Interviewer: The target is ClpS, a Clp protease adapter protein from Cyanobacteriota, and the binder is a nanobody.

Target sequence: MSVETLEKRSVVRKPAPRYRVLLHNDDFNTMEYVVQVLIQTVAGMTQPQAVSIMMEAHTNGMALVITCAQEHAEFYCETLKNHGLSSTIEPDE

Starting nanobody: QVQLQESGGGLVQAGGSLRLSCAASGNPYDLLALGWYRQAPGKEREFVAAIITDGKAYYADSVKGRFTISRDNAKNTVYLQMNSLKPEDTAVYYCASLLSGYWGQGTQVTVSS

Predicted starting complex, target first:
């Protein structure tokens, strides 16, 4: 009678990939509207943070809004687009 | 209501300097982002510079390295130091509250060649 030895294997977990949510400049929305949408969309965003993001997009063409898990980044990006803003996501490498 | 009062405009030779001032008053929201726009005759108003209450500043590409914006939050006064002036900088310069969309009466800057 033979007894088989169970092989134990360790599973190496990798951190879940993070994504950057980007805001792009647009010429159609007022600065106030952009700031208000950022504050209401991104939890914990302050008025100065939203103004900085809006100004960075306005002057440099794009700005980082937040870095987060893919599902949250997709939600933020779609929500910004549904409010008429220009947004994309990309991997945070 | 936001109040914006510009001063410091004038005539200067190319290569010279001017410093514009803007005394601002209003509720804190209207003072969060203050800045300068300019308009030359027959042209659309264009962004020049802005500064946020935390001191972070933003510039149009055409003025980077030549203009410096600053603010004194205790006095709610914004300054635009304009160096290495060029004839193409000739315009009416307006102080603005960026989030409220209000801007002042303007101050003329004329740069002769």
């Amino acid at each position: 009678m033979s007894v088989e030895t169970l092989e134990k294997r360790s599973v190496v977990r990798k951190p879940a990939p993070r994504y950057r949510v980007l805001l792009h400049n647009d010429d159609f929305n007022t600065m106030e509207y952009v700031v208000q949408v950022l504050i209401q969309t991104v939890a914990g965003m302050t008025q100065p943070q939203a103004v900085s993001i809006m100004m960075e997009a306005h002057t440099n063409g794009m700005a980082l809004v937040i870095t987060c898990a893919q599902e949250h980044a997709e939600f933020y990006c779609e929500t910004l687009k549904n409010h008429g803003l220009s947004s994309t996501i990309e991997p945070d490498e | 209501q936001v109040q914006l009062q510009e001063s410091g405009g004038g005539l200067v030779q190319a290569g010279g300097s001017l410093r514009l001032s803007c005394a601002a008053s209003g509720n804190p929201y209207d003072l969060l982002a203050l800045g300068w726009y300019r308009q030359a005759p027959g042209k659309e108003r264009e962004f020049v510079a802005a500064i946020i209450t935390d001191g972070k500043a933003y510039y149009a590409d055409s003025v980077k390295g030549r203009f410096t914006i600053s603010r004194d939050n205790a006095k709610n006064t914004v300054y635009l130091q304009m160096n290495s002036l060029k004839p193409e900088d000739t315009a009416v310069y307006y102080c603005a509250s960026l989030l409220s969309g209000y801007w002042g009466q303007g101050t003329q800057v004329t740069v002769s060649s």

How does it sit?

Designer: Against a helical face of ClpS. Numbering each chain sequentially, the nanobody's CDR1 residues Tyr29 and Leu32 meet target Glu32 and Gln47. Its Ile52 and Tyr58 in CDR2, with framework Phe47, cover target Val51, Ser52, Met55 and Thr59, while its CDR3 residues Leu98 and Leu99 rest on target Met31. All structures and binding effects here are computational calls, reflecting how a model scores the interface, with nothing measured.

Interviewer: We begin with T53V, at a CDR2 threonine with no steady target contact. What happens?

Designer: It is predicted to be harmless, with no real gain, so the starting design remains the current lead. Valine makes no lasting contact either, which probably explains the indifference.

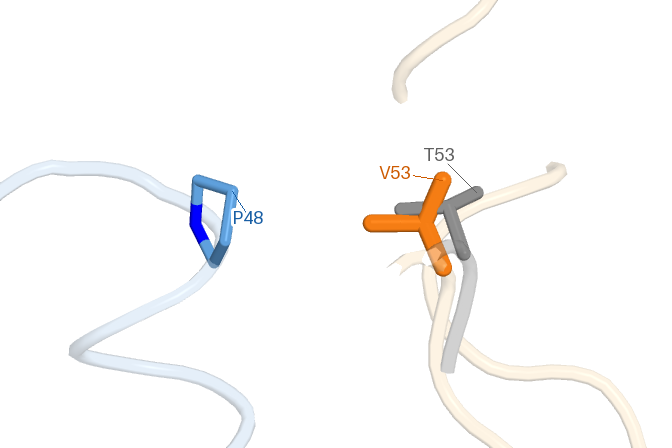
T53V near target Pro48, with the old side chain gray, the new one orange and target residues blue. The close-ups each come from a single predicted structure, whose polar contacts are dashed; the text follows the consensus of the predictions, so the two can differ.

Interviewer: What about K56Y/Y58V? In CDR2, Lys56 grazes target Ser52 and Glu56. Tyr58 hydrogen-bonds to that serine, backbone included, and lies against target Met55 and Thr59.

Designer: Computed binding goes down sharply, and the model finds no reliable pose. Valine lacks both the ring and the hydroxyl, a plausible cause, but the lysine's charge disappears too.

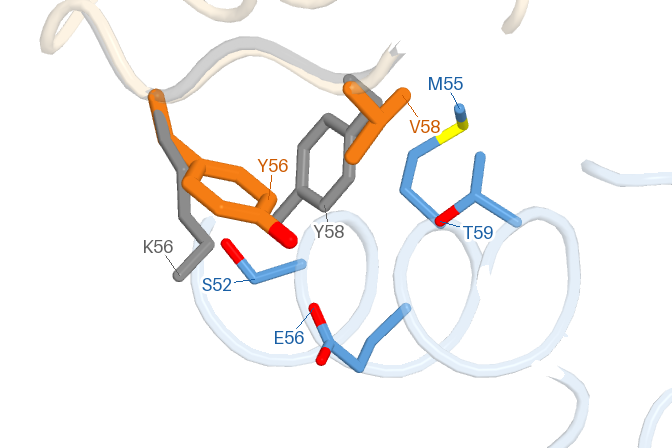
K56Y/Y58V laid onto the earlier pose, with target Ser52, Met55, Glu56 and Thr59.

Interviewer: A33W/L98V changes Ala33 in CDR1, which just brushes target Val51, and Leu98, which contacts target Met31 and Met55.

Designer: It comes out far behind in the prediction, with no convincing placement. Tryptophan may crowd the interface, or valine may fall short of the methionines.

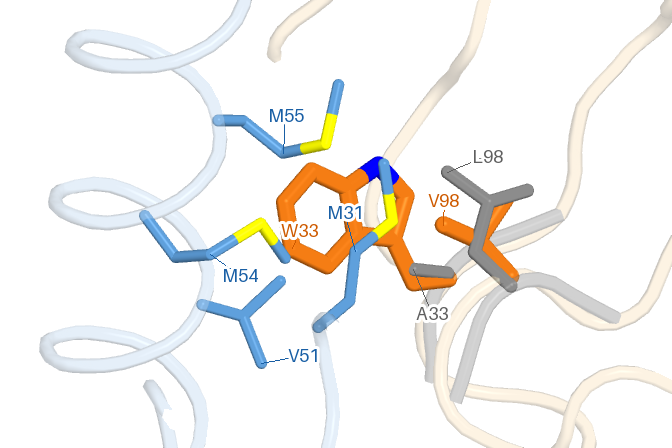
A33W/L98V overlaid on the earlier pose, with target Met31, Val51, Met54 and Met55.

Interviewer: And Y59H/L99I? Tyr59 in CDR2 hardly reaches target Thr59, while Leu99 leans on target Met31.

Designer: That scores below the current lead, and its pose is uncertain. Isoleucine branches closer to the backbone than leucine and may fit the methionine less well, though the histidine could also matter.

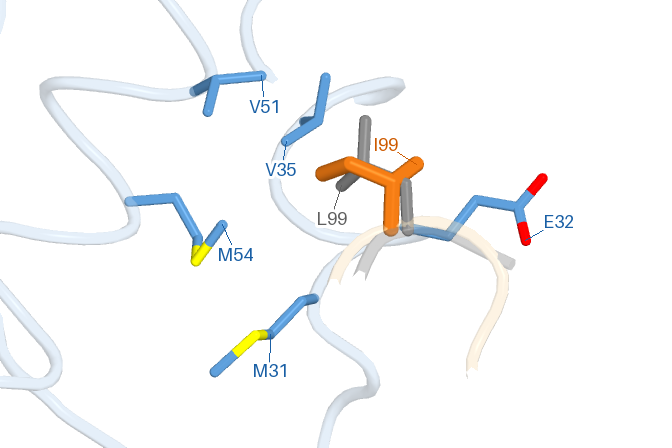
L99I with target Met31, Glu32, Val35, Val51 and Met54.

Interviewer: L98M/L99F replaces both CDR3 leucines on target Met31, the first of which also touches target Met55.

Designer: This variant is much less likely to bind, by the model, and has no settled pose. Both replacements are hydrophobic, so I suspect shape matters here as well as greasiness.

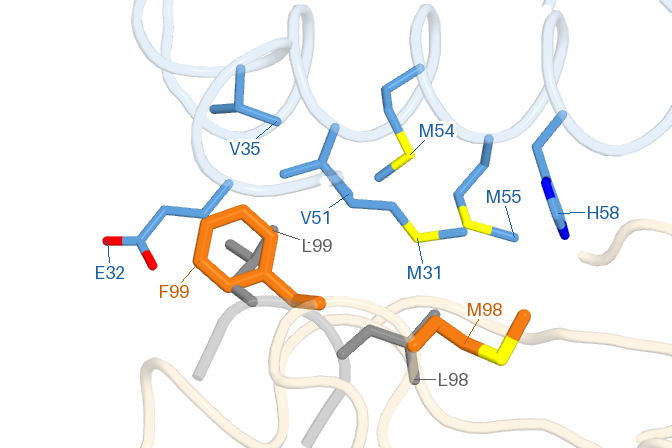
L98M/L99F with target residues including Met31, Met54 and Met55.

Interviewer: Then I52P/L99K, where Ile52 sits against target Val51 and Ser52, and Leu99 against target Met31?

Designer: The pair is predicted to be harmful, leaving the placement in doubt. Proline could distort CDR2, and lysine brings charge to a nonpolar contact. Either might be responsible.

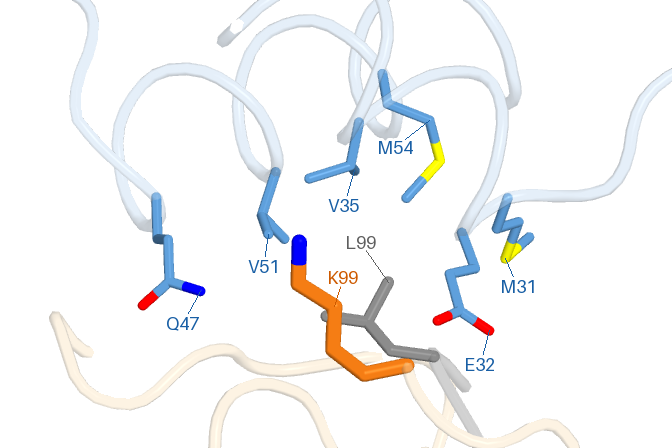
L99K on the earlier pose, with target residues including Met31, Glu32 and Val35.

Interviewer: How about A57P/Y58F? Ala57 in CDR2 has no steady contact, and Tyr58 has its hydrogen bonds to target Ser52 and packing on target Met55 and Thr59.

Designer: Computed binding goes up, making this the current lead. Phe58 packs against target Ser52, Met55 and Glu56. The nanobody's Lys56 now hydrogen-bonds to that serine and forms a salt bridge with that glutamate. Pro57 makes no steady contact but may stiffen the loop. Losing the hydroxyl could also free the serine for the lysine; this step cannot separate the two.

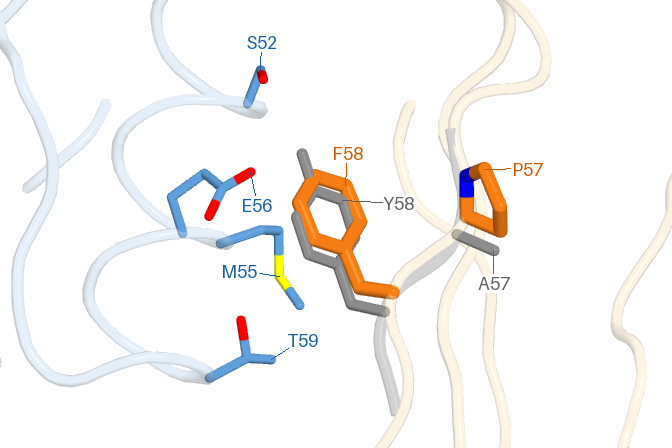
A57P/Y58F with target Ser52, Met55, Glu56 and Thr59.

Interviewer: T53V/F58Y changes the noncontacting Thr53 and restores the hydroxyl to the ring lying on target Ser52, Met55 and Glu56.

Designer: It comes out behind in the prediction. Tyr58 regains its hydrogen bonds to target Ser52 and its contact with target Thr59, but the nanobody's Tyr29 loses a hydrogen bond it makes to target Glu32 in the current lead. Since T53V was neutral earlier, the tyrosine is the likelier cause. Added hydrogen bonds need not pay, as polar groups must shed water to form them.

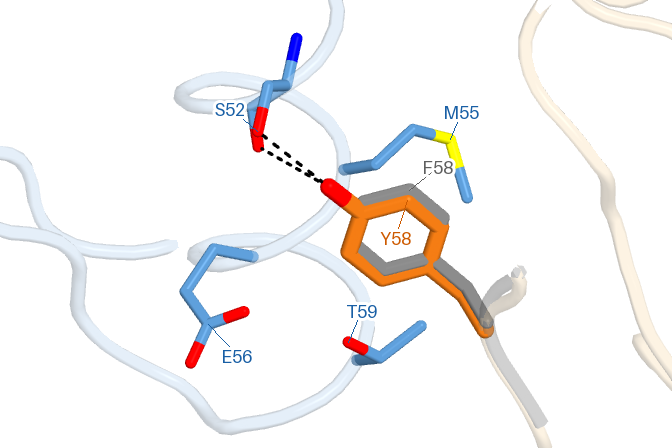
F58Y with target Ser52, Met55, Glu56 and Thr59.

Interviewer: What does A33L do, at the alanine that only skims target Val51?

Designer: It scores above the current lead and replaces it. Leu33 packs on target Val51 and Met55, and the nanobody's Leu32 gains contact with that valine, although its Leu98 loses the methionine. Leucine probably fills nonpolar space that alanine leaves open.

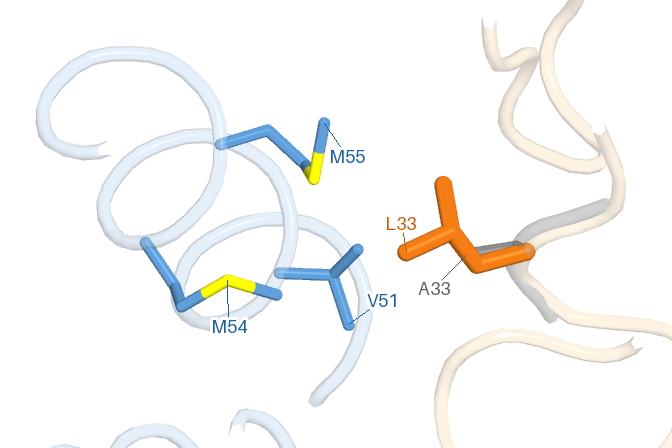
A33L with target Val51, Met54 and Met55.

Interviewer: Take I52E/L98H. Ile52 contacts target Val51 and Ser52, and Leu98 now rests only on target Met31.

Designer: Computed binding drops steeply, and no dependable pose emerges. Both mutations put polar groups against hydrophobic surface, which is probably costly, though I cannot divide the blame.

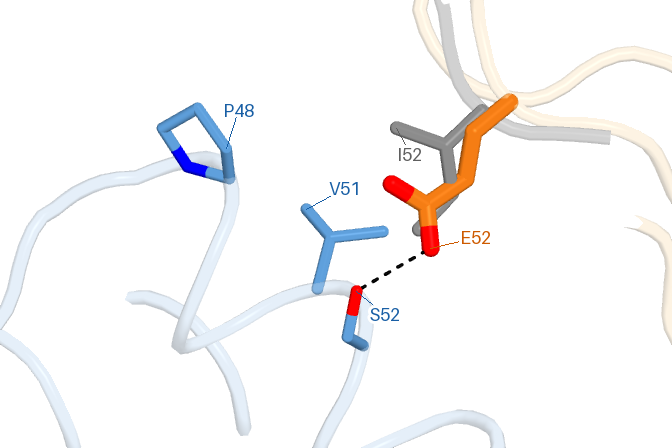
I52E with target Pro48, Val51 and Ser52.

Interviewer: And Y29E/Y59N? Tyr29 packs against and hydrogen-bonds to target Glu32, while Tyr59 lightly touches target Thr59.

Designer: The variant is less likely to bind, by the model. Glu29 has no stable contact, and Asn59 stays as marginal as the tyrosine was. That points toward position 29, where the ring is gone and two negative charges may repel.

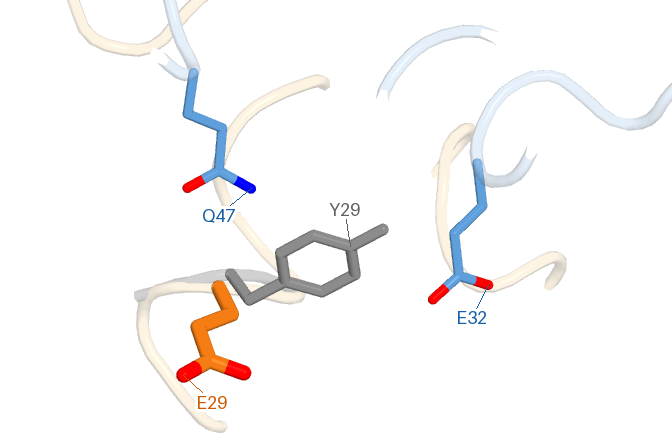
Y29E with target Glu32 and Gln47.

Interviewer: L33M swaps the leucine on target Val51 and Met55 for methionine.

Designer: It scores far below the current lead. Met33 touches the same target residues, so the contacts don't explain the drop. Its flexible, unbranched chain might fit less snugly.

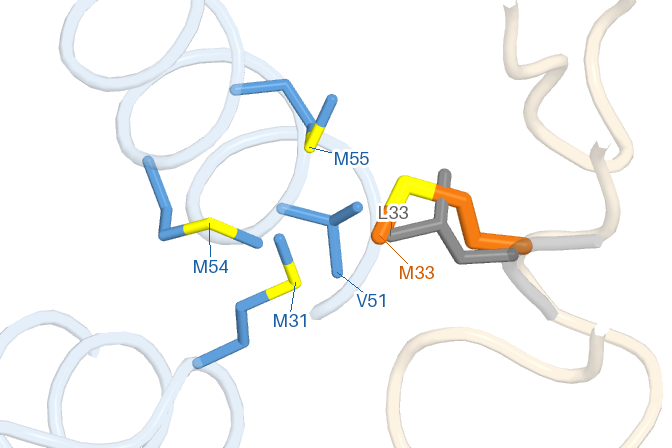
L33M with target Met31, Val51, Met54 and Met55.

Interviewer: What of L32S/I52M? Leu32 lies against target Gln47 and Val51, and Ile52 against target Val51 and Ser52.

Designer: Together they are predicted to be helpful, and this becomes the current lead. Ser32 only grazes target Gln47, while Met52 keeps the isoleucine's contacts and adds target Pro48. That longer reach may help, or the smaller serine may ease crowding; neither mutation is tested alone.

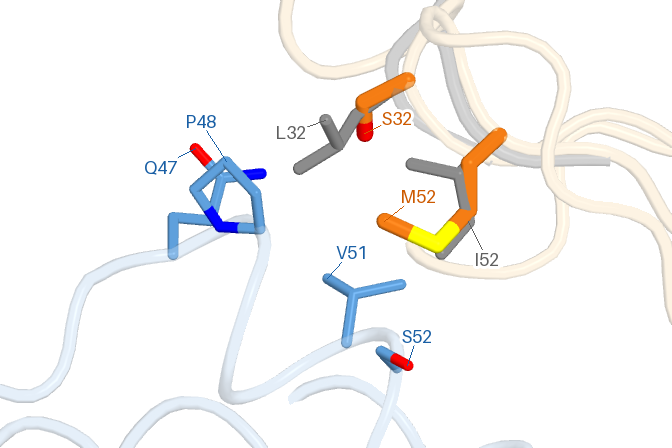
L32S/I52M with target Gln47, Pro48, Val51 and Ser52.

Interviewer: L99G removes a side chain that rests on target Met31. How does it fare?

Designer: It falls far behind in the prediction, and the model cannot place it with confidence. This single mutation suggests that Leu99 matters, through its packing or because glycine loosens CDR3.

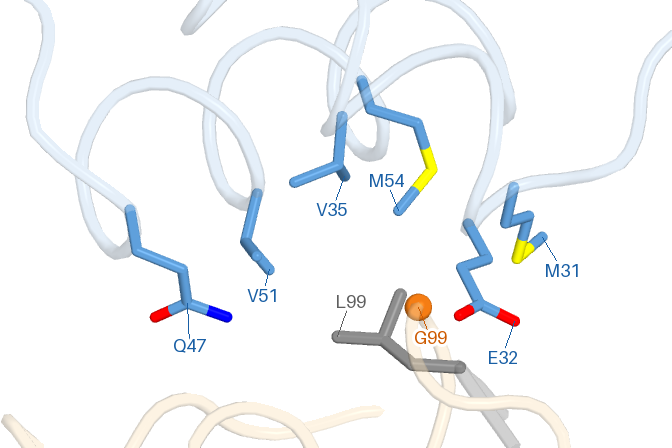
L99G with target residues including Met31, Val35 and Met54.

Interviewer: And F58I, at the ring covering target Ser52, Met55 and Glu56?

Designer: It is predicted to be very harmful, with no trustworthy pose. Isoleucine is hydrophobic but lacks a broad, flat face. Along with the earlier valine variant, this suggests the site prefers an aromatic ring.

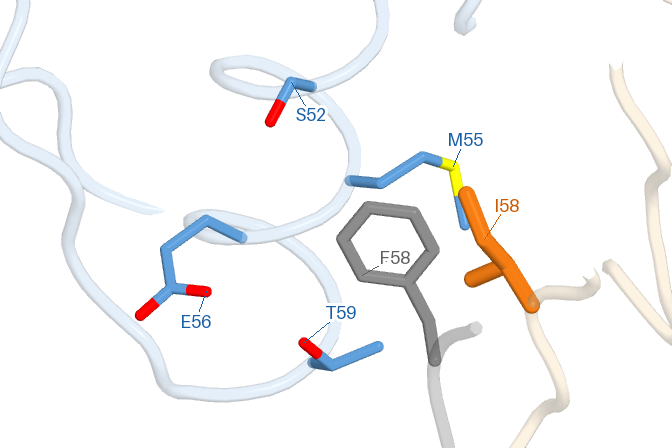
F58I with target Ser52, Met55, Glu56 and Thr59.

Interviewer: What about L33G, at the leucine packed against target Val51 and Met55?

Designer: Computed binding goes down a long way, and the pose becomes unreliable. Glycine offers no side chain for packing and may make the backbone too flexible.

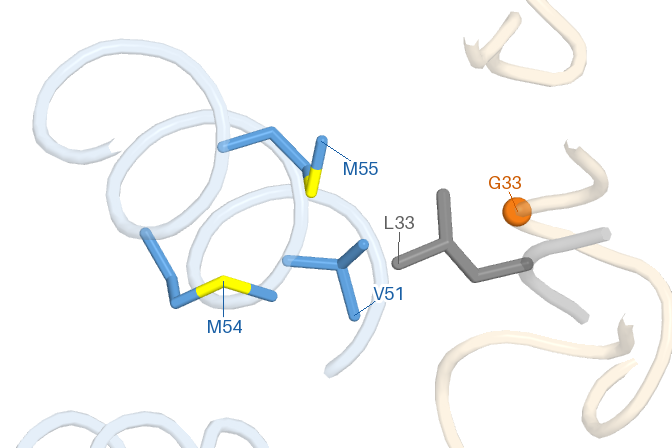
L33G with target Val51, Met54 and Met55.

Interviewer: F58Y/L99Y puts tyrosines in place of Phe58, on target Ser52, Met55 and Glu56, and Leu99, on target Met31.

Designer: It scores well below the current lead, by a large margin, and lacks a credible pose. Tyr58 featured in an earlier setback that kept its pose, so the bulky Tyr99 may add a problem of its own.

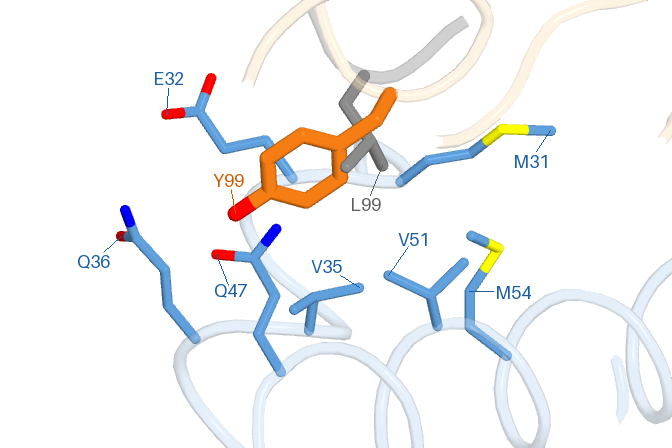
L99Y with target residues including Met31, Val35 and Gln36.

Interviewer: Which design is best overall?

Designer: The one carrying L32S/A33L/I52M/A57P/Y58F. It comes out far ahead of the start in the prediction, with a confidently modelled interface.

Final nanobody: QVQLQESGGGLVQAGGSLRLSCAASGNPYDLSLLGWYRQAPGKEREFVAAIMTDGKPFYADSVKGRFTISRDNAKNTVYLQMNSLKPEDTAVYYCASLLSGYWGQGTQVTVSS

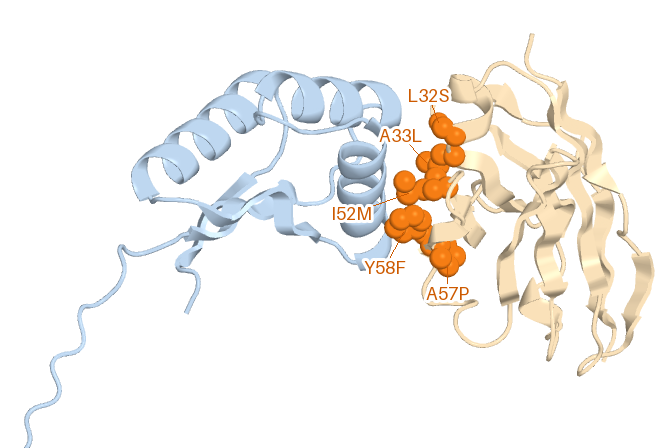
The whole final complex, with the target pale blue, the nanobody pale orange and side chains that differ from the start as orange spheres.

Interviewer: So what does this target want from a binder?

Designer: The predictions favor well-fitted hydrophobic side chains over target Met31, Val51 and Met55. On the nanobody, that means leucine at 33, phenylalanine at 58 and leucines at 98 and 99, though 98 is only ever changed alongside another position. Its Met52 extends the patch to target Pro48, in a pairing with Ser32, and its unchanged Phe47 covers target Met55, His58 and Thr59. Polar contacts flank this core: binder Tyr29 with target Glu32, and binder Lys56, beside Pro57, with target Ser52 and Glu56.

The predictions argue against glycine at binder positions 33 and 99, methionine at 33 and a branched aliphatic side chain at 58. More tentatively, since the evidence comes from paired mutations, they disfavor charged or polar groups against the hydrophobic patch and an acid facing target Glu32.